# Redesigning a minibinder for a Rhodopirellula sialidase domain

An aspartate sits on a strand of our target, a negative charge beside a stretch of alanine, isoleucine and valine. The target is a sialidase domain-containing protein from Rhodopirellula, and facing this site is a 92-residue minibinder. All structures and binding effects here are model predictions, so experiments might tell a different story.

The target sequence: MTYPDNRLQILCRSQEKRIVESWSKDGGKTWSTLTATDLPNPNSGTDAVTLQDGRQVLIYNHSEGMVRRKDAPDLKPRRILNLAISSDGKTWKPVLTLENETGPHPKDADRRRHFGEYSYPAIIQTSDGMLNMVYTYNREGVKHAIVDPSKL

The starting binder: MSLRERLRRAAEEGKRIVESEFGNVRAKVFIDPDIGLVVLRIIYPEDFDLSKIIFRFASEGTKVIPIGPPRRRRGSREREVDAIVFNNRLFQ

A model of the two together, with the target as the first chain:
């Protein structure tokens, strides 16, 4: 993501249960030490874009990982796909849930093996001002979503 | 035109650009059967700065988004990374 004043930000997946970030103040020549953000991450890919209005939007899985439950099926690590928004790249507010699957995590069904997994997101703002997103949908295909950022 | 075909065209254009503008870099386009994505596999020397490719595409509004870490090719000083190619022309 790009910011005024020649600053750049990258947001990365991690095994530390948090999205991590790094900043450049010199147009990408040098980068800060990776540090954790407040956003959860189940070691899954993310993507982000700077909007025409200067706000930042992030697409990510809002989860720290699989949740084991004693008397219910486990919750899948990539079961939730969210948009979060920021104006400064430091404070992130979840604003939209694109996918939220909290149902069973069956191990025996071929189709259900991939159920509730939303991965490899990409996001861009098109010239019409709309957000266009692509992500894998249950490892069965690729879903295209369109969101009006003026409503975020 | 299907979303997969649009993604394939973006990846093929990415391959053409990478191979024409970076003489020591190769690329392959394929569909990953496990995830259903069209993948651009970039193959580059171990001393090549991959960010040059990322920034080259970004300068024209094209994202080259890695979907996994770079890997060393067996028996070679080359590395490879798998990525998706995403741009605003996909939806025009």
């Amino acid at each position: 993501m790009t910011y005024p004043d020649n600053r750049l930000q990258i947001l990365c997946r991690s095994q530390e249960k948090r999205i991590v970030e790094s900043w450049s103040k010199d147009g990408g020549k040098t980068w800060s030490t990776l540090t954790a953000t407040d956003l959860p991450n189940p070691n899954s890919g993310t993507d982000a874009v700077t909007l025409q209005d200067g706000r930042q939007v992030l697409i990510y899985n809002h989860s720290e990982g699989m949740v084991r439950r004693k008397d219910a099926p486990d919750l899948k690590p990539r079961r939730i796909l969210n948009l979060a928004i920021s104006s400064d790249g430091k404070t992130w507010k979840p604003v939209l849930t694109l996918e939220n699957e909290t149902g069973p995590h069956p191990k025996d069904a071929d189709r259900r093996r991939h159920f509730g997994e939303y991965s490899y997101p990409a996001i861009i703002q098109t010239s019409d001002g709309m957000l266009n997103m692509v992500y894998t949908y249950n490892r069965e295909g690729v879903k295209h979503a369109i969101v009006d950022p003026s409503k975020l | 035109m299907s979303l997969r075909e649009r993604l394939r065209r973006a990846a093929e254009e990415g391959k053409r650009i990478v191979e024409s503008e970076f003489g020591n870099v190769r690329a392959k386009v394929f569909i990953d059967p496990d995830i259903g994505l069209v993948v651009l596999r970039i193959i580059y020397p171990e001393d090549f700065d991959l960010s040059k490719i990322i920034f080259r595409f970004a300068s024209e509004g094209t994202k080259v988004i890695p979907i996994g870490p770079p890997r060393r090719r067996r028996g070679s000083r080359e590395r490879e990374v798998d990525a998706i190619v995403f741009n605003n022309r996909l939806f025009q």

At the start, the binder's Lys63 forms a salt bridge with that aspartate, Asp47. The binder's Ile65 and Phe86 lie against the target strand running from Ala122 to Ile124, while its Leu3, Leu37, Ile67 and Phe91 cover neighboring surface. Each mutant is made from the best design so far, the baseline, and compared with it.

## K63G, F86V, N88L and F91P

With K63G, F86V, N88L and F91P, predicted binding suffers badly. The model can no longer place the binder reliably. Glycine cannot replace Lys63's salt bridge or its hydrogen bonds to the target backbone at Ala48 and Ile123, and the aromatic rings at binder positions 86 and 91 disappear too. No single change can be blamed, and the starting design remains the baseline.

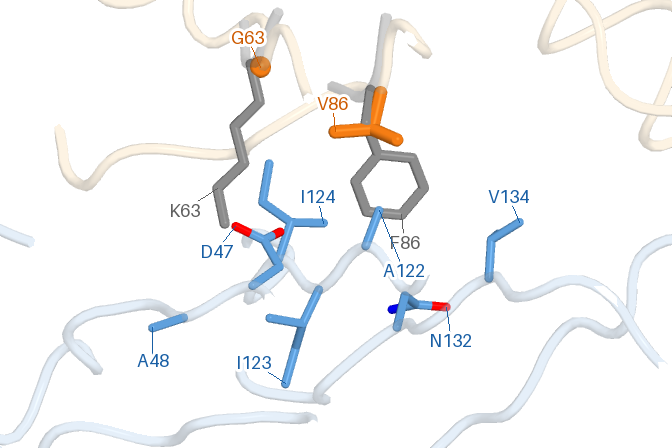
F86V and K63G laid onto the earlier pose, with old side chains in gray, new ones in orange and target residues, including Asp47 and Ile124, in blue. In every panel, a dashed line is a polar contact in that particular model; the text counts only contacts that most of the models share.

## I35G and F91T

The model suggests that I35G and F91T leave affinity lower than before. Both are in binder loops: Ile35 grazes the target's Tyr120, Thr136 and Gly141, while Phe91 rests on its Asn132 and His144. The mutant has no dependable bound arrangement. Lost hydrophobic surface is a plausible cause, though the two changes cannot be separated.

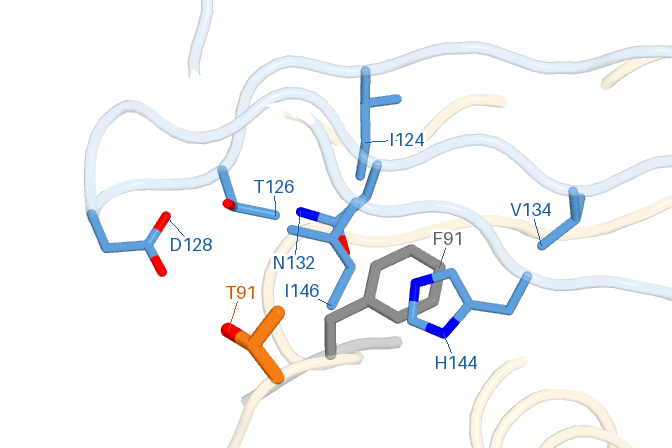
F91T beside target residues including Asn132, Val134 and His144.

## N88E

N88E alters a binder loop, and the predicted grip tightens. Asn88 only brushes the target's Ile124 and Thr126. Glutamate, one carbon longer, settles against the target's Thr126 and Ser127 and hydrogen-bonds to that serine's backbone and side chain. The extra reach probably brings its carboxylate within range. The binder's Phe91 also gains contact with the target's Val134, and this mutant becomes the baseline.

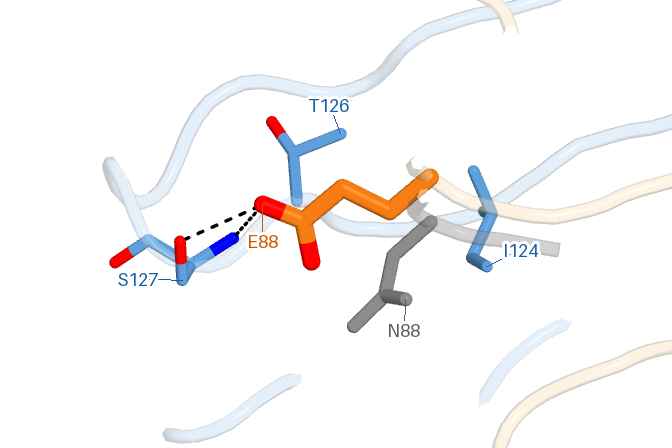
N88E with the target's Ile124, Thr126 and Ser127.

## K63F

In the K63F mutant, the modelled interaction is greatly weakened. Lys63, on the binder's third strand, offers a charged amine to the target's Asp47 and nearby backbone oxygens. A phenyl ring can satisfy none of them, which probably explains why no convincing complex emerges.

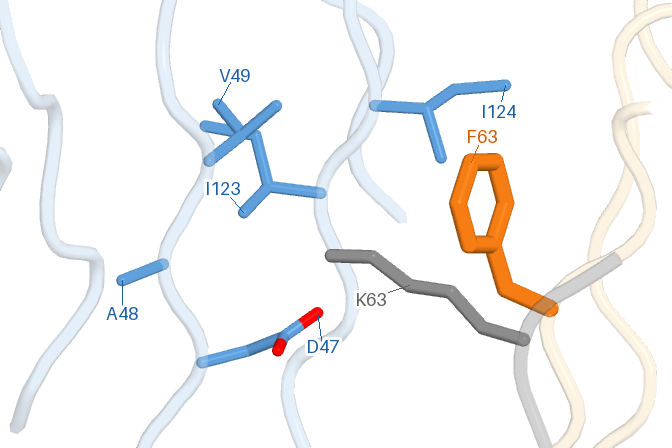
K63F among target residues including Asp47, Ala48 and Ile123.

## F91Y

As for F91Y, computed binding suffers. Tyrosine keeps the ring's contacts with the target's Asn132 and His144 but loses Val134. New contacts elsewhere, from the binder's Lys63 to the target's Ile124 and from its Phe86 to the target's Met133, do not compensate. The added hydroxyl may shift the ring away from the nonpolar valine. Phe91 stays.

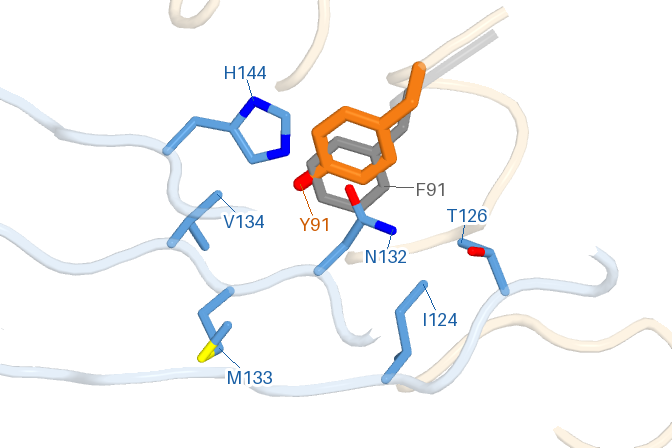
F91Y near the target's Asn132, Met133, Val134 and His144.

## I31F, D34R, S51L and I65H

The model suggests that I31F, D34R, S51L and I65H together raise affinity. On the binder's third strand, Ile65 simply leans on the target's Ala122. Histidine keeps that contact, adds the target's Asp47 and hydrogen-bonds to its backbone at Thr46 and Pro121, something a hydrocarbon side chain cannot do. In the binder's second helix, Leu51 now meets the target's Gly28. Phe31 makes no lasting contact, and Arg34, like the aspartate before it, only skims the target's Arg139.

Elsewhere, the binder's Phe55 and Lys63 pick up the target's Leu8 and Ile124 respectively, while its Leu3 loses the target's His144. His65 is an appealing explanation, but the gain belongs to the group, and all four changes enter the baseline.

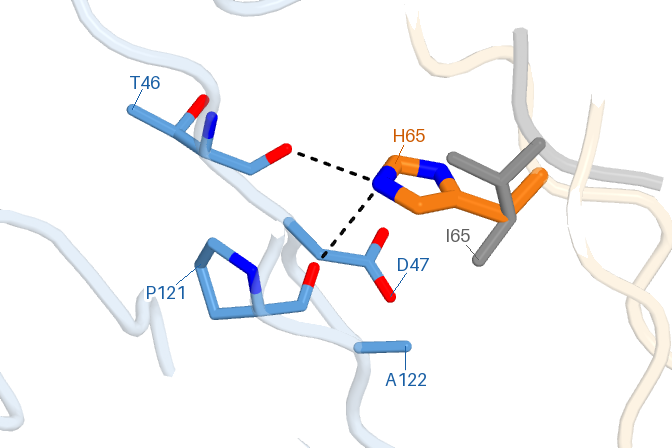
I65H with the target's Thr46, Asp47, Pro121 and Ala122.

## R34Y, H65Y, F86I and N87F

The binder takes on R34Y, H65Y, F86I and N87F, and its predicted grip loosens sharply. Tyr65 preserves the backbone hydrogen bonds but loses the target's Ala122, and Ile86 gives up the target's Ile123. Tyr34 and Phe87 hardly reach the surface, while Phe91 gains the target's Ile124. These modest shifts do not explain so large a drop.

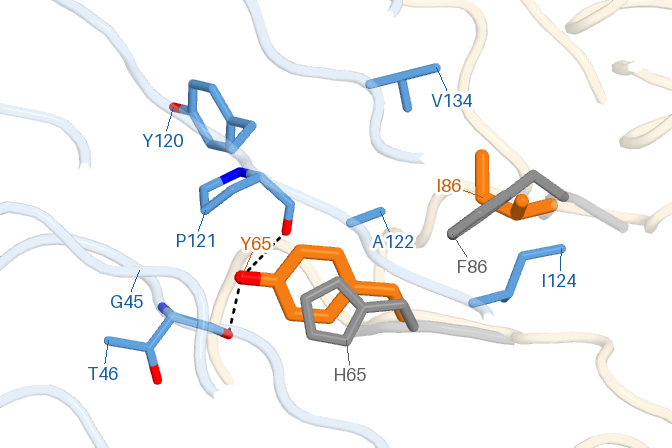
H65Y and F86I near target residues including Thr46, Pro121, Ala122 and Ile124.

## F91P

In the F91P mutant, the computed interaction is far weaker. The baseline's ring spans the target's Asn132, Val134 and His144, and with proline there the binder's position becomes uncertain. Proline offers less surface and restricts the loop's backbone, and either effect could matter.

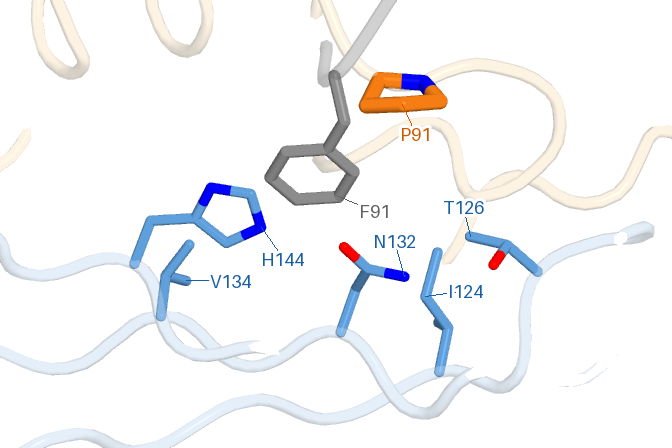
F91P laid onto the earlier pose, near the target's Asn132, Val134 and His144.

## K63S and F86E

With K63S and F86E, predicted binding falls steeply. The model finds no trustworthy docking. Serine is uncharged and probably too short to stand in for Lys63, while Glu86 brings a negative charge to where phenylalanine covers the target's nonpolar Ala122, Ile123 and Ile124. Either or both could be responsible.

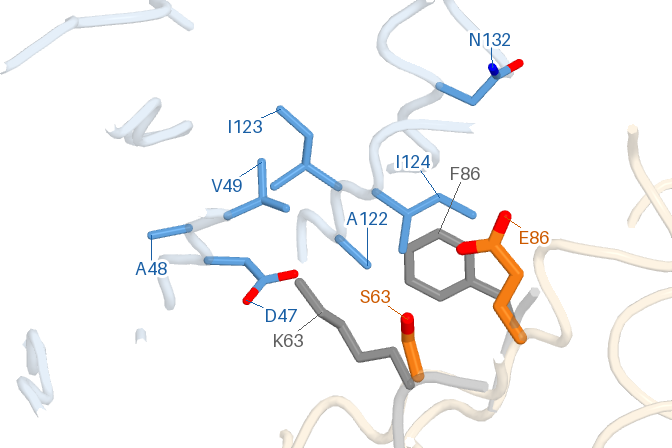
K63S and F86E laid onto the earlier pose, with target residues including Asp47, Ala122 and Ile124.

## P33N, F55D, F86L and E88L

According to the model, P33N, F55D, F86L and E88L leave affinity lower. Asp55 loses phenylalanine's contact with the target's Leu8. Leu88 still touches the target's Thr126 but cannot hydrogen-bond to Ser127. Leu86 trades the target's Ile123 for Val134, and position 33 stays at the fringe, by the target's Arg139. The binder's Leu3 and Phe91 gain some packing, apparently too little to offset the combined losses.

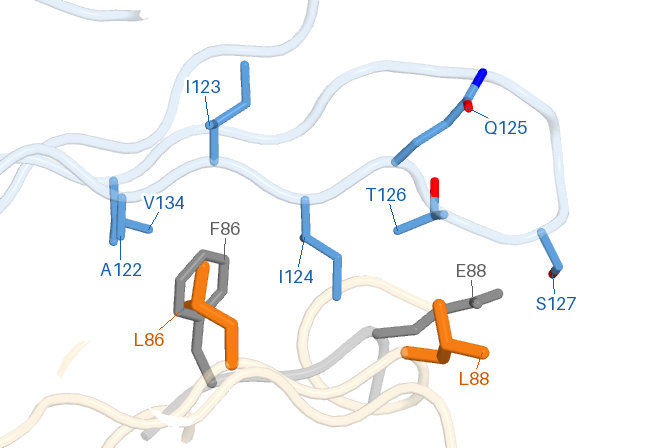
F86L and E88L alongside the target's Ala122 to Ser127 and Val134.

## G14V

G14V alters the binder's first helix, and the modelled grip loosens. Neither residue makes sustained contact with the target, so the interface offers no explanation. A branched side chain might crowd the binder's own fold, but that is a guess.

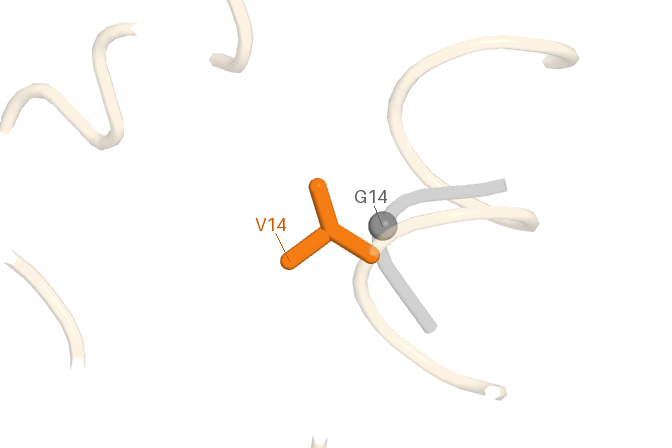
G14V, with no target residue close enough to be drawn.

## E88D

In the E88D mutant, the predicted interaction is weakened. Aspartate retains the charge, the contact with the target's Thr126 and the hydrogen bond to its Ser127 side chain. However, it no longer nestles against that serine or bonds to its backbone. Like the original asparagine, it seems too short, so Glu88 stays.

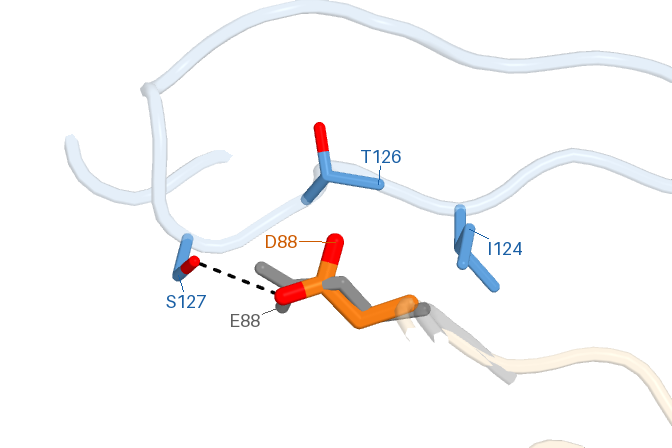
E88D with the target's Ile124, Thr126 and Ser127.

## K63R

When it comes to K63R, computed binding suffers. Arginine keeps the salt bridge to the target's Asp47 and the backbone bonds to Ala48 and Ile123, yet loses lysine's close packing against Asp47 and Ile124. The binder's Phe55 also parts from the target's Leu8. The broad, flat tip of arginine probably fits less snugly than lysine's compact amine.

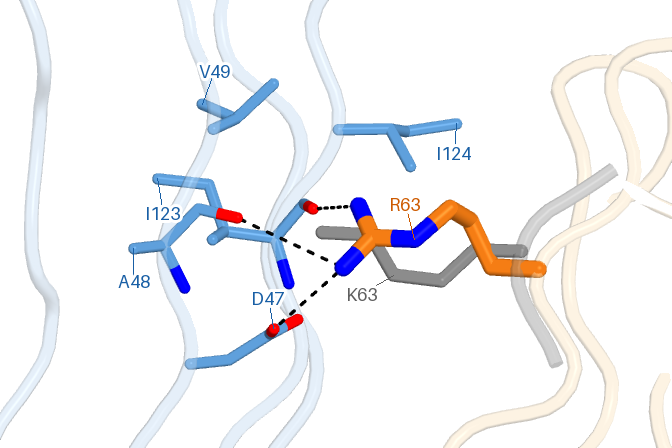
K63R among the target's Asp47, Ala48, Val49, Ile123 and Ile124.

## K63L

The model suggests that K63L leaves affinity far lower. Leucine holds on to the target's Ile124, but the salt bridge and backbone hydrogen bonds vanish. Set beside the smaller penalty for arginine, this implies that polar interactions supply much of Lys63's value.

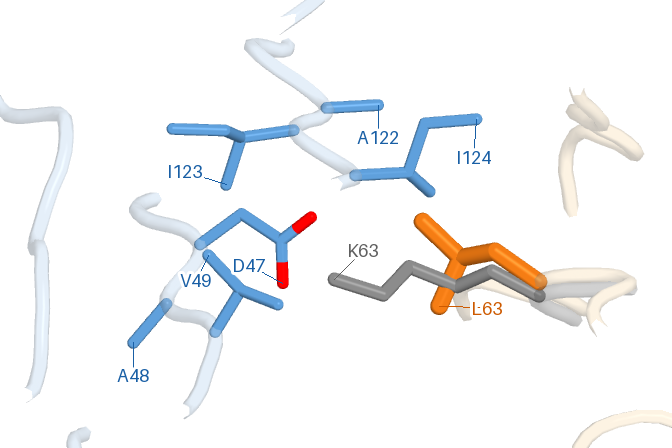
K63L near target residues including Asp47, Ala48 and Ile124.

## F86V

F86V trims a side chain on the binder's fourth strand, and the predicted grip tightens. Phenylalanine covers the target's Ala122, Ile123 and Ile124, whereas valine touches only Ile124, which the binder's Phe91 now reaches too. The contacts alone do not account for the gain. Valine suits strands and may let its neighbors settle closer.

This change also appears in the first mutant, whose poor showing now looks more likely to come from its companions. Val86 joins the baseline.

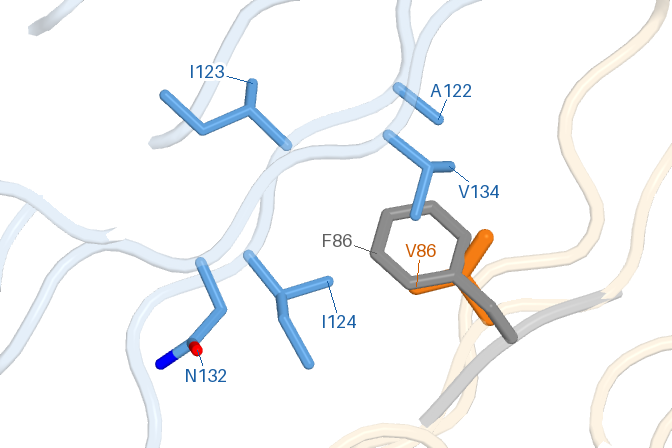
F86V beside target residues including Ala122, Ile123 and Ile124.

## L7F, P33Y, L37S and L90Y

In the mutant carrying L7F, P33Y, L37S and L90Y, the modelled interaction is much weaker. No clear binding mode remains. In the baseline, the binder's Leu7 lies against the target's Val142, and its Leu37 against the target's Tyr120 and Thr136, while Pro33 and Leu90 are peripheral. Serine may strip away useful packing, and the new rings may crowd their surroundings, but the effects cannot be untangled.

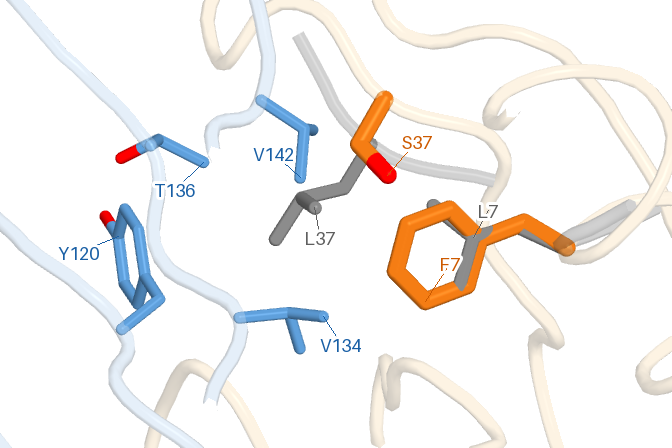
L37S and L7F with the target's Tyr120, Val134, Thr136 and Val142.

## G36S and I84M

With G36S and I84M, predicted binding improves. Gly36, on the binder's second strand, scarcely meets the target's Val142. Serine hydrogen-bonds to the target backbone at Arg139 and rests against Glu140. On the fourth strand, the longer, flexible Met84 keeps isoleucine's contact with the target's Ala122 and extends to Tyr120. Either change may contribute, and both are carried forward.

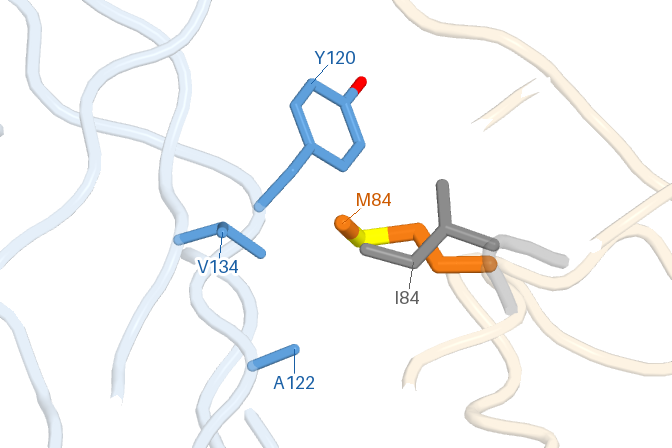
I84M with the target's Tyr120, Ala122 and Val134.

## The resulting design

The best design combines I31F, D34R, G36S, S51L, I65H, I84M, F86V and N88E. It is predicted to bind far better than the start, with a confidently modelled interface.

Its sequence: MSLRERLRRAAEEGKRIVESEFGNVRAKVFFDPRISLVVLRIIYPEDFDLLKIIFRFASEGTKVHPIGPPRRRRGSREREVDAMVVNERLFQ

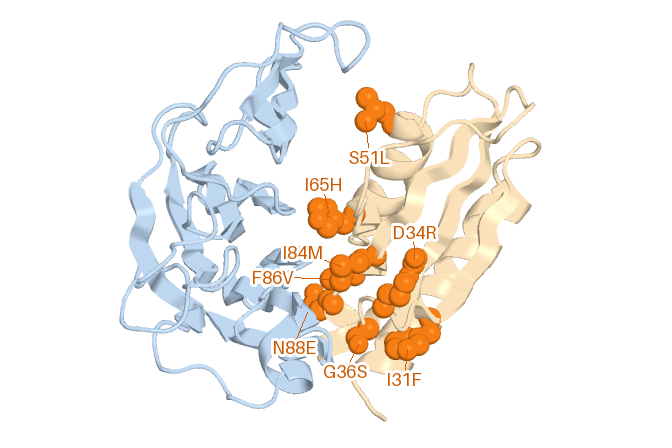
The whole final complex, with the target in pale blue, the binder in pale orange and side chains that differ from the start as orange spheres.

## What this target wants

Above all, the predictions favor lysine at binder position 63, pairing with the target's Asp47 and bonding to its backbone. They also favor glutamate at 88, long enough to engage the target's Ser127 fully. The binder's His65 and Ser36 continue this theme of polar side chains meeting target backbone, although each arrives alongside other changes.

Around these anchors, the model prefers nonpolar side chains that fit. Phenylalanine at binder position 91 covers the target's Ile124, Asn132, Val134 and His144, while at 86 a small valine beats a ring. The binder's Ile35, Leu37, Ile67 and Met84 gather around the target's Tyr120, its Leu3 and Leu7 cover the target's Val142, and its Leu51 and Phe55 reach the target's Gly28 and Leu8.

The predictions argue against hydrophobic residues at binder position 63, proline at 91 and valine in place of Gly14, even though that glycine lies away from the interface. Conservative swaps deserve caution too: K63R, E88D and F91Y each preserve much of the original chemistry, yet each loses part of the fit and lowers predicted affinity.